How does a small helical protein hold a surface where greasy side chains lie among charges of both signs? Nonpolar groups need covering, yet a charge buried without a partner is costly. That is the problem posed by small ribosomal subunit protein eS24 from Candidatus Micrarchaeota. All structures and binding effects here are computed, not measured in a laboratory.

Target, possibly a single domain: MNVNIIANNDNKLLERKEIQAEVSFSGSTPKRTELKEAVGHKVGANPELIALRNVSSNFGRHMVKVTAHAYSSKEALLATEPVHIKVREGLMPKPEKKKKVKAAPARKKE

Starting binder, 70 residues: GQARRRVIMKAFKQLSEDIYEGYGEEYMERFEKYIMKRVREEARGKSEEEIEKIFRKYFRRFLRWIAAQQ

Backbone model:
């Protein structure tokens, strides 16, 4: 597995590194945990603090493009990353669906 | 001065883009009004580093509010 870092922006305001990488592989497509470890090793970041915003494959080229956020702490990750990303990454449980009590009735047209 | 205003506008732009990328257009007007009101009041006499901490504090509070809406 070969990692090529395209961009690595240190965002002090959000306490994270914003990373774009191209990951070349042989065999089966890497799992998300494998991608976090590979990118983390390449940039010196803790894979457990990496959220993968986007992973897109390039048809038939055994390559994936990765957009990742590597946080300086778990607290920063949990406070800053959107909920749907945190759920997808296994960093928080899926919220229970709110009980829908009633929709406001539509006004009858006359 | 002008340096402080540039720090404020840069931070606002970064945070607005992050909200847009994460949640789309729905929260943009509310965020602008929310964050600029708080920053205007609290940032007077503050260093650039302190202004960034103020933005981070209120940004993360706003994100908690968004999460509660979902």
């Amino acid at each position: 597995m070969n990692v090529n870092i395209i961009a690595n922006n240190d965002n002090k305001l959000l306490e994270r590194k914003e990373i774009q990488a191209e990951v070349s592989f042989s065999g089966s497509t890497p799992k998300r945990t494998e991608l976090k470890e590979a990118v983390g090793h390449k940039v010196g970041a803790n894979p457990e603090l990496i959220a993968l915003r986007n992973v897109s494959s390039n048809f038939g080229r055994h390559m994936v493009k990765v957009t990742a956020h590597a946080y300086s702490s778990k607290e920063a990750l949990l406070a800053t990353e959107p909920v749907h990303i945190k759920v997808r990454e296994g960093l928080m449980p899926k919220p229970e669906k709110k009980k829908k009590v009633k929709a406001a009735p539509a006004r009858k047209k006359e | 001065g002008q340096a402080r205003r540039r720090v404020i506008m840069k931070a606002f732009k970064q945070l607005s883009e992050d909200i847009y990328e994460g949640y789309g257009e729905e929260y943009m007007e509310r965020f602008e009004k929310y964050i600029m009101k708080r920053v205007r009041e609290e940032a007077r006499g503050k260093s650039e580093e302190e202004i960034e901490k103020i933005f981070r504090k209120y940004f993360r509070r706003f994100l908690r509010w968004i999460a509660a809406q979902q």

The binder's first helix meets target Leu13, Leu14, Arg16, Arg53 and Pro82. Its third helix reaches target residues Lys12 to Glu15, Ala79 and Thr80. Each variant is built on the current lead, initially this starting design, and compared with it.

Q: In which direction does A67E shift predicted affinity?

A: Neither; it is likely unchanged. In helix 3, binder Ala67 only grazes target Val83. Glutamate rests against that valine and forms a salt bridge with target Lys86, but the added contacts bring no clear benefit. The edit is not kept.

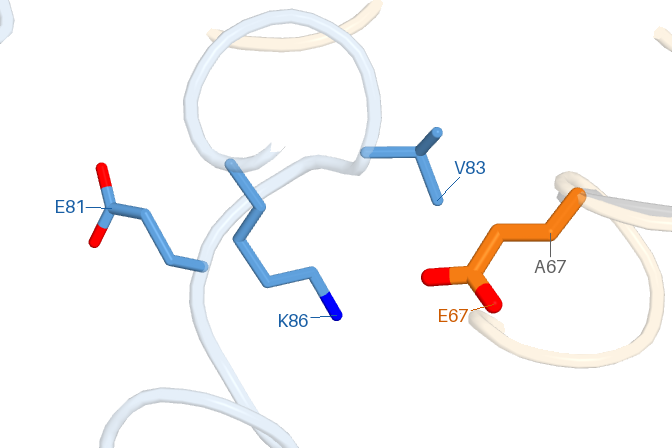
A67E near target Glu81, Val83 and Lys86, with the old side chain gray, the new one orange and target residues blue. Throughout, dashed lines are the polar contacts of just the one model drawn; the description keeps to bonds found in a majority of the models.

Q: Does E21M/F59I/L63F weaken or strengthen the modelled grip?

A: It weakens it greatly, leaving no reliable pose. In the current lead, binder Phe59 lies against target Leu14 and Leu63 against Thr80, while Glu21 brushes Arg53. Both helix 3 replacements remain hydrophobic, so shape may matter, though no edit is isolated.

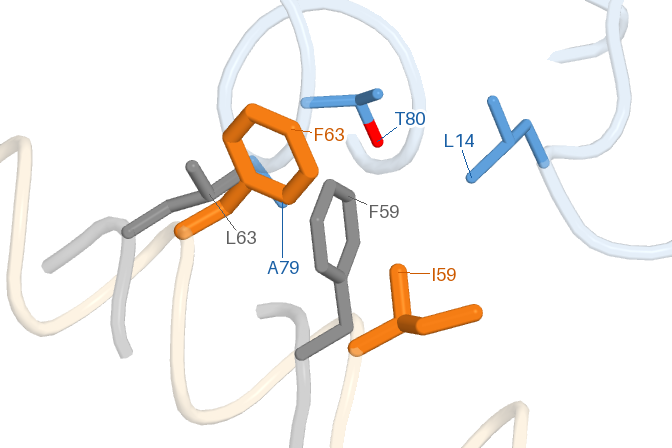
L63F and F59I with target Leu14, Ala79 and Thr80.

Q: Rank E52F/L63T/Q70E against the current lead: which is predicted to bind more strongly?

A: The current lead. Binder Phe52 leans on target Lys12 and Leu13, where glutamate hardly touched, and residue 70 stays peripheral. Thr63 trades packing on target Thr80 for a hydrogen bond to the Ala79 backbone. Binder Arg60 loses its bond to the target Leu14 backbone. The losses apparently outweigh the gains.

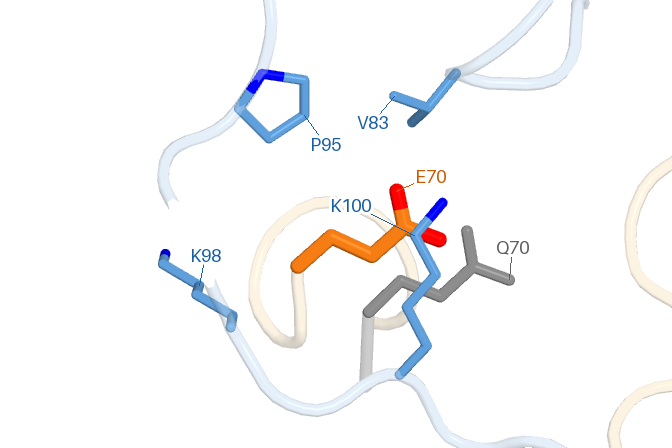
Q70E with target Val83, Pro95, Lys98 and Lys100.

Q: How does F55V/F59Q/R60A affect the modelled bound state?

A: It is severely destabilised, with no dependable pose. Binder Phe55 only skims target Leu13, but Phe59 covers Leu14, and Arg60 links the Leu14 backbone, Glu15, Ala79 and Thr80. Together, these edits probably remove too much of helix 3's binding face.

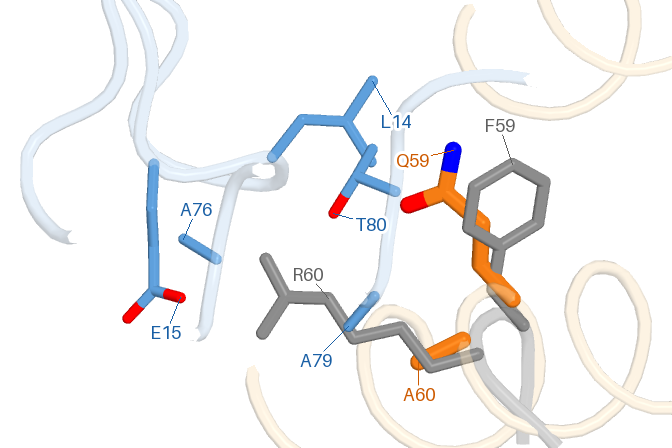
R60A and F59Q laid onto the earlier pose, with target Leu14, Glu15, Ala79 and Thr80.

Q: What is the expected binding outcome of G22A?

A: Probably much diminished binding. Binder Gly22, in helix 1, lightly touches target Pro82 and His84. Alanine presses on Pro82, and binder Arg60 loses its hydrogen bond to the target Leu14 backbone. Even a methyl group may crowd this close approach.

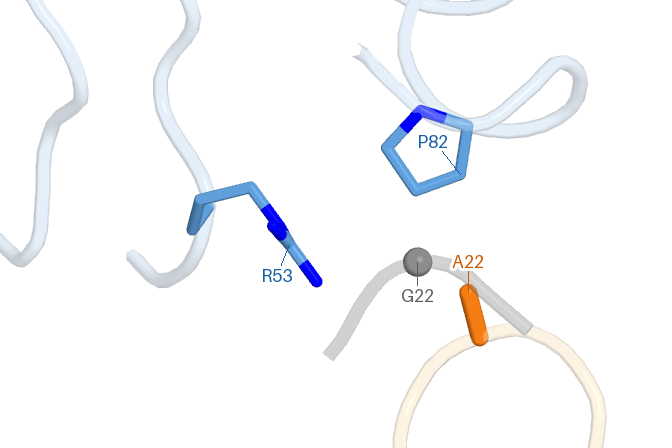
G22A with target Arg53 and Pro82.

Q: Should Q14V/D18E/R60Y go into affinity maturation?

A: Yes; it boosts predicted binding, and this variant becomes the current lead. Binder Val14 takes over glutamine's contact with target Leu13. Glu18 keeps aspartate's salt bridges to target Arg16 and Arg53 and also reaches Leu14, despite like-charged Glu81 nearby. Tyr60 gives up arginine's links to Leu14 and Glu15, but lies on Ala79 and Thr80 and still hydrogen-bonds to Thr80. Better nonpolar coverage may explain the gain, though no single edit can claim it.

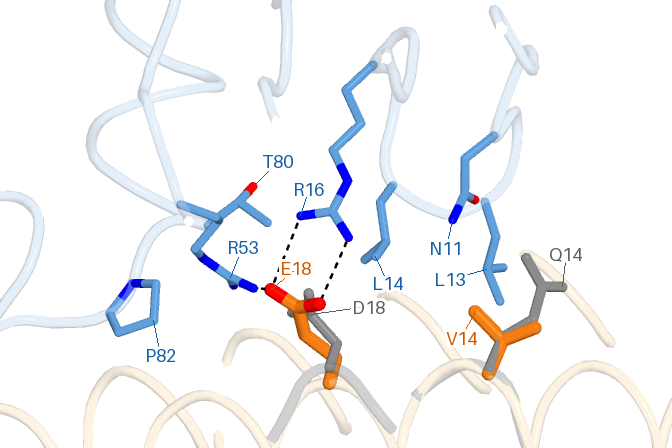
D18E and Q14V with target Leu13, Leu14, Arg16 and Arg53.

Q: Which way does R61V move predicted affinity?

A: Neither way, to any clear degree. Binder Arg61, in helix 3, touches like-charged target Lys108, whereas valine meets Pro105. Removing that apparent repulsion earns nothing evident, and the current lead stays.

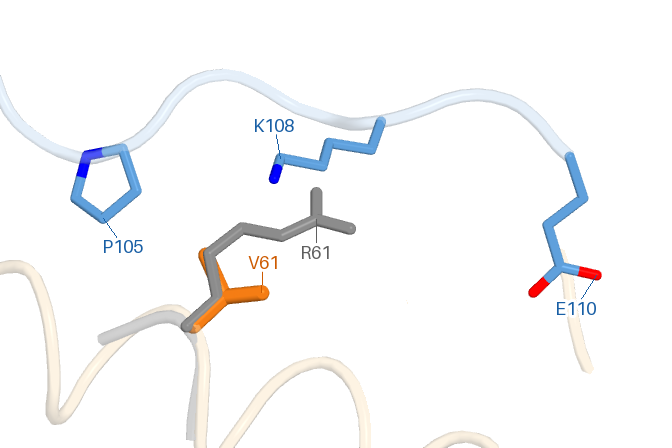
R61V with target Pro105, Lys108 and Glu110.

Q: Is the predicted grip tighter or looser with Y23I/F59L/Y60F?

A: Far looser, and the pose becomes uncertain. Binder Tyr23 sits on target Pro82 and hydrogen-bonds to the Val83 backbone, while Tyr60 bonds to Thr80. Neither replacement has a hydroxyl, and Phe59's ring over target Leu14 goes too. Any of these losses could contribute.

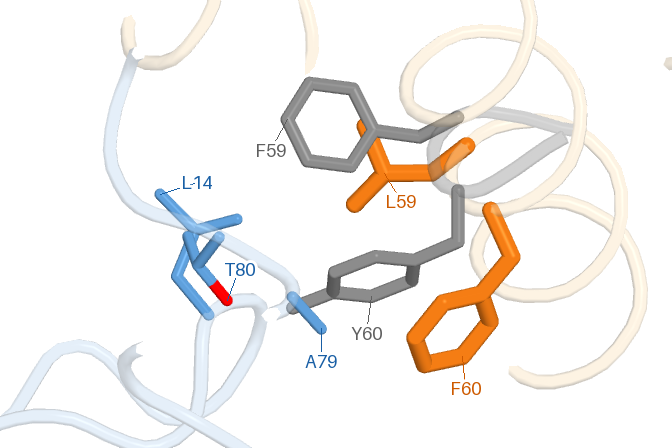
Y60F and F59L laid onto the earlier pose, with target Leu14, Ala79 and Thr80.

Q: Which should bind more strongly in the model, E18Y or the current lead?

A: The current lead, by a wide margin; the variant finds no convincing pose. Binder Glu18 pairs with target Arg16 and Arg53. Tyrosine is bulky and neutral, so this single edit suggests the site wants a carboxylate, as aspartate and glutamate both provide.

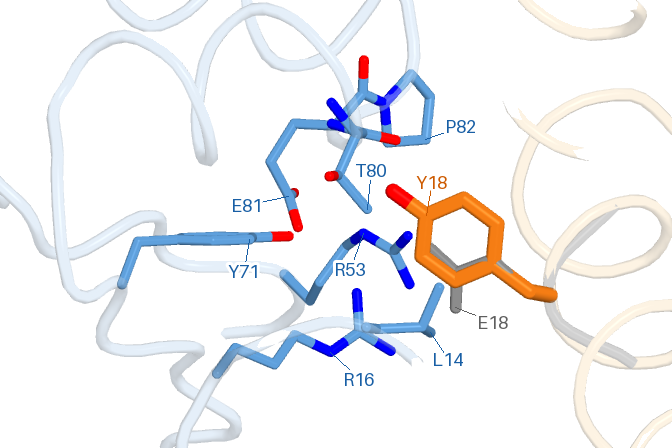
E18Y laid onto the earlier pose, with target Leu14, Arg16, Arg53 and Glu81.

Q: How would you characterise the impact of A11R/E52K/F62A on the computed complex?

A: It is strongly destabilised, without a trustworthy pose. Binder Ala11 and Glu52 flank target Leu13, and Phe62 rests on Ala104. Placing long positive side chains beside that leucine may hurt, as may removing the ring; their effects cannot be separated.

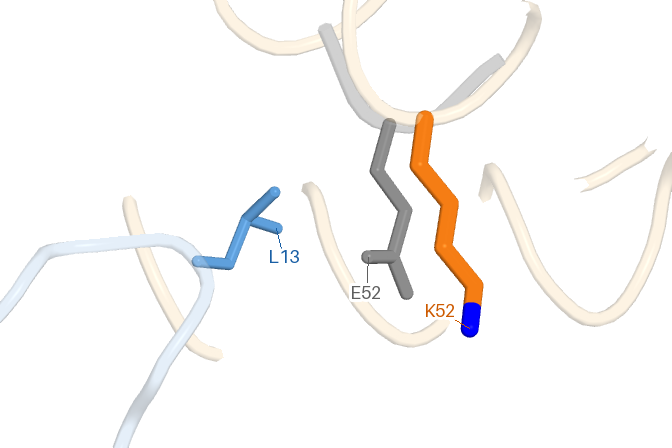
E52K laid onto the earlier pose, with target Leu13.

Q: What binding outcome is expected from R30M/E52D/R56M?

A: Probably a steep decline, with no credible pose. Binder Arg30, in helix 2, hydrogen-bonds to the target Lys102 backbone. Arg56 bonds to the Leu13 backbone and pairs with Glu15. Methionine can supply neither kind of polar interaction, and the shorter Asp52 may fall short of target Leu13.

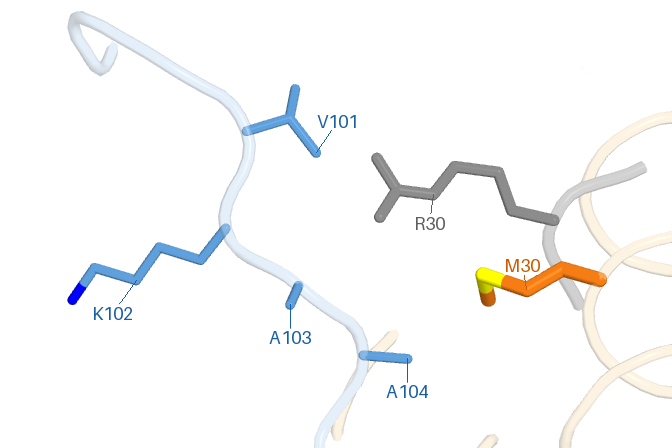
R30M laid onto the earlier pose, with target Val101, Lys102, Ala103 and Ala104.

Q: Does A67E, made on the current lead, belong in affinity maturation?

A: Yes; predicted binding improves, and the edit is carried forward. Binder Ala67 has no lasting contact, while glutamate again meets target Val83 and pairs with Lys86. This time binder Arg64 also settles on target Ala79 and bonds to its backbone, although it nears Lys86 and binder Gln70 leaves Pro95. The same edit made no clear difference before Q14V/D18E/R60Y, so its value appears to depend on that background.

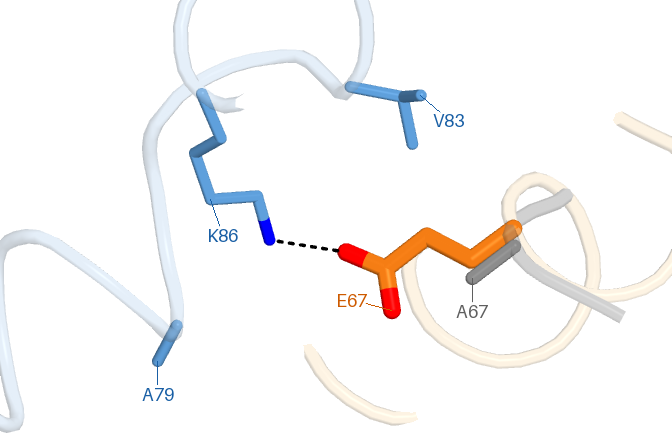
A67E with target Ala79, Val83 and Lys86.

Q: Predict the direction in which R4N/K37R/L63N shifts affinity.

A: Neither; predicted affinity holds about level, and the current lead stays. Binder positions 4 and 37 make no persistent target contact before or after. Asn63 exchanges leucine's packing on target Thr80 for a bond to the Ala79 backbone. The pose shifts, and binder Phe59 meets Thr80 as Tyr60 leaves it, perhaps compensating.

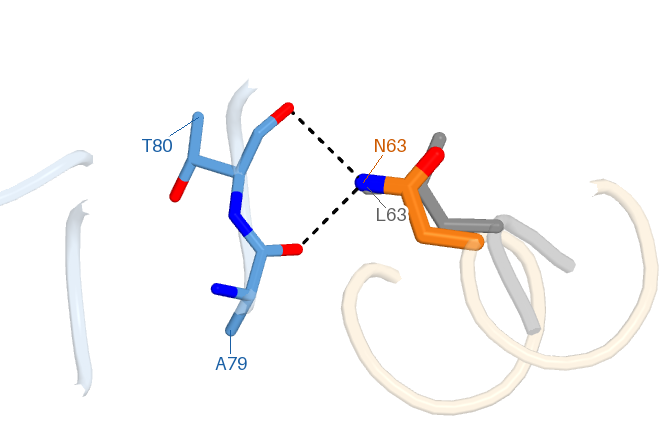
L63N with target Ala79 and Thr80.

Q: Does L63E strengthen or weaken the computed grip?

A: It weakens it sharply. Binder Leu63 lies against target Thr80, but glutamate holds no contact and the binder adopts a different pose. Since neutral asparagine was tolerated in the preceding variant, an unpaired charge seems a likelier cause than polarity alone.

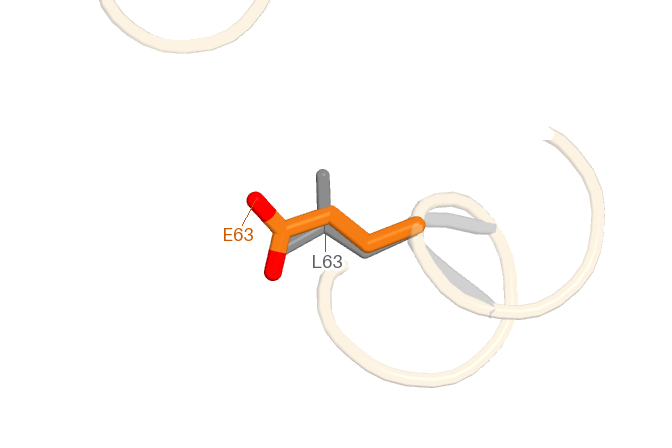
L63E, with the old binder laid onto the new pose and no target residue near enough to draw.

Q: How does L15I/R64W/E67V rank against the current lead in predicted binding?

A: Far below it. Binder Leu15 touches target Leu13 and Leu14, but isoleucine keeps only Leu13. Trp64 loses arginine's hold on target Ala79, and Val67 gives up the Lys86 salt bridge and scarcely reaches Val83. The pose shifts, plausibly because both helices lose support.

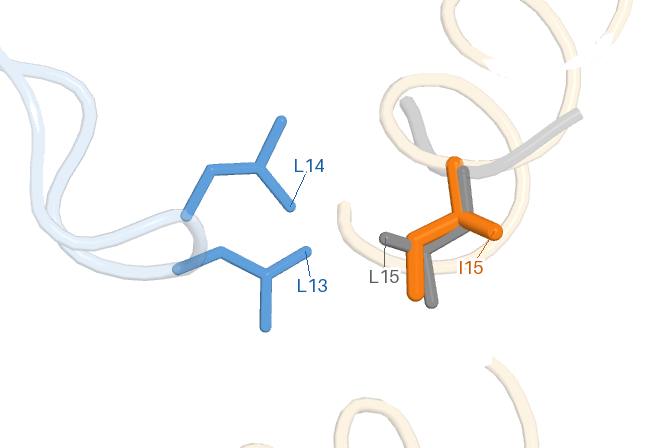
L15I with target Leu13 and Leu14.

Q: What does E21M/E52D/Q70R do to the predicted bound state?

A: It destabilises it greatly. Binder Glu21 grazes target Arg53, Glu52 touches Leu13 and Gln70 touches Val83; none of the replacements keeps a contact. The pose shifts, and binder Leu63 leaves target Thr80. These modest contacts do not readily explain so large a drop.

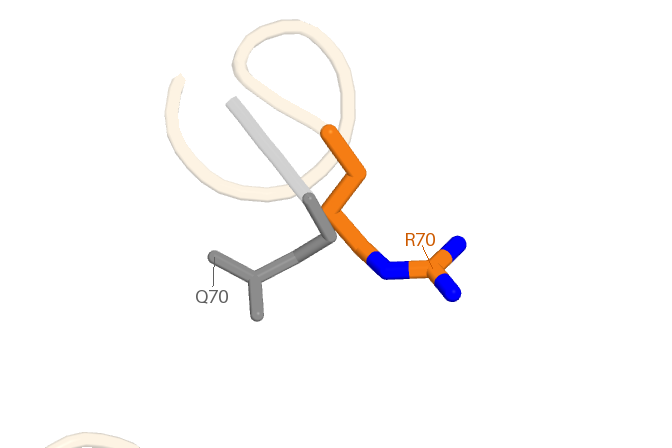
Q70R, with the old binder laid onto the new pose and no target residue within drawing range.

Q: What is the expected effect of V14M/W65L/Q70E on binding?

A: Probably a large loss. Binder Val14 meets target Leu13, Trp65 spans Ala103 to Pro105, and Gln70 meets Val83. All these contacts lapse as the pose shifts. Losing tryptophan's broad ring is a plausible contributor, but it is not tested alone.

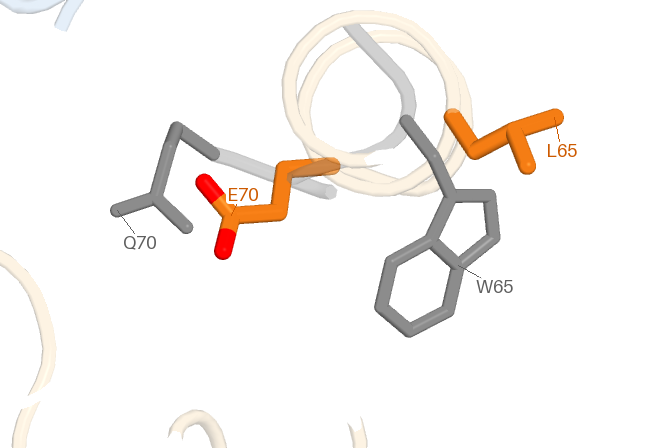
W65L and Q70E, with the old binder laid onto the new pose and no target residue close enough to show.

The best design overall carries Q14V/D18E/R60Y/A67E. It has a confidently modelled interface and is predicted to bind far better than the start.

Final binder: GQARRRVIMKAFKVLSEEIYEGYGEEYMERFEKYIMKRVREEARGKSEEEIEKIFRKYFYRFLRWIEAQQ

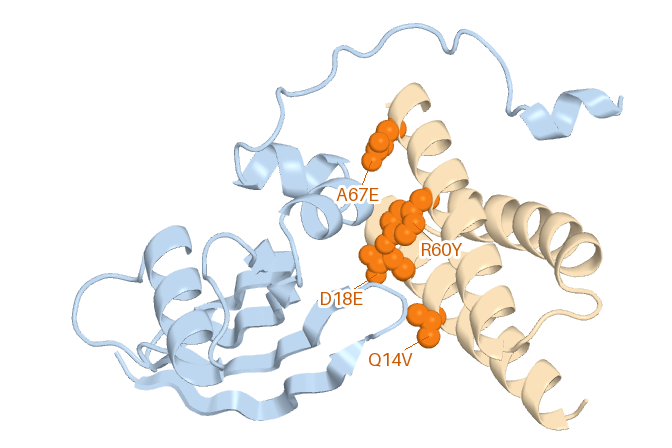
The whole final complex, with the target pale blue, the binder pale orange and side chains that differ from the start as orange spheres.

The predictions favor nonpolar cover for target Leu13 and Leu14, supplied by binder Val14, Leu15 and Phe59. They favor charges with partners: an acid at binder position 18 for target Arg16 and Arg53, Arg56 for Glu15 and, in this background, Glu67 for Lys86. Binder Tyr23 and Tyr60 combine packing with hydrogen bonds around target Pro82 and Val83, and at Thr80, respectively. Binder Arg64 holds target Ala79, and Trp65 covers Ala103 to Pro105. Many of these preferences rest on contacts and grouped edits, so they remain tentative.

Single edits give the clearest predicted warnings: avoid enlarging binder Gly22, replacing the acid at 18 with tyrosine, or putting glutamate at 63, where an uncharged side chain is favored.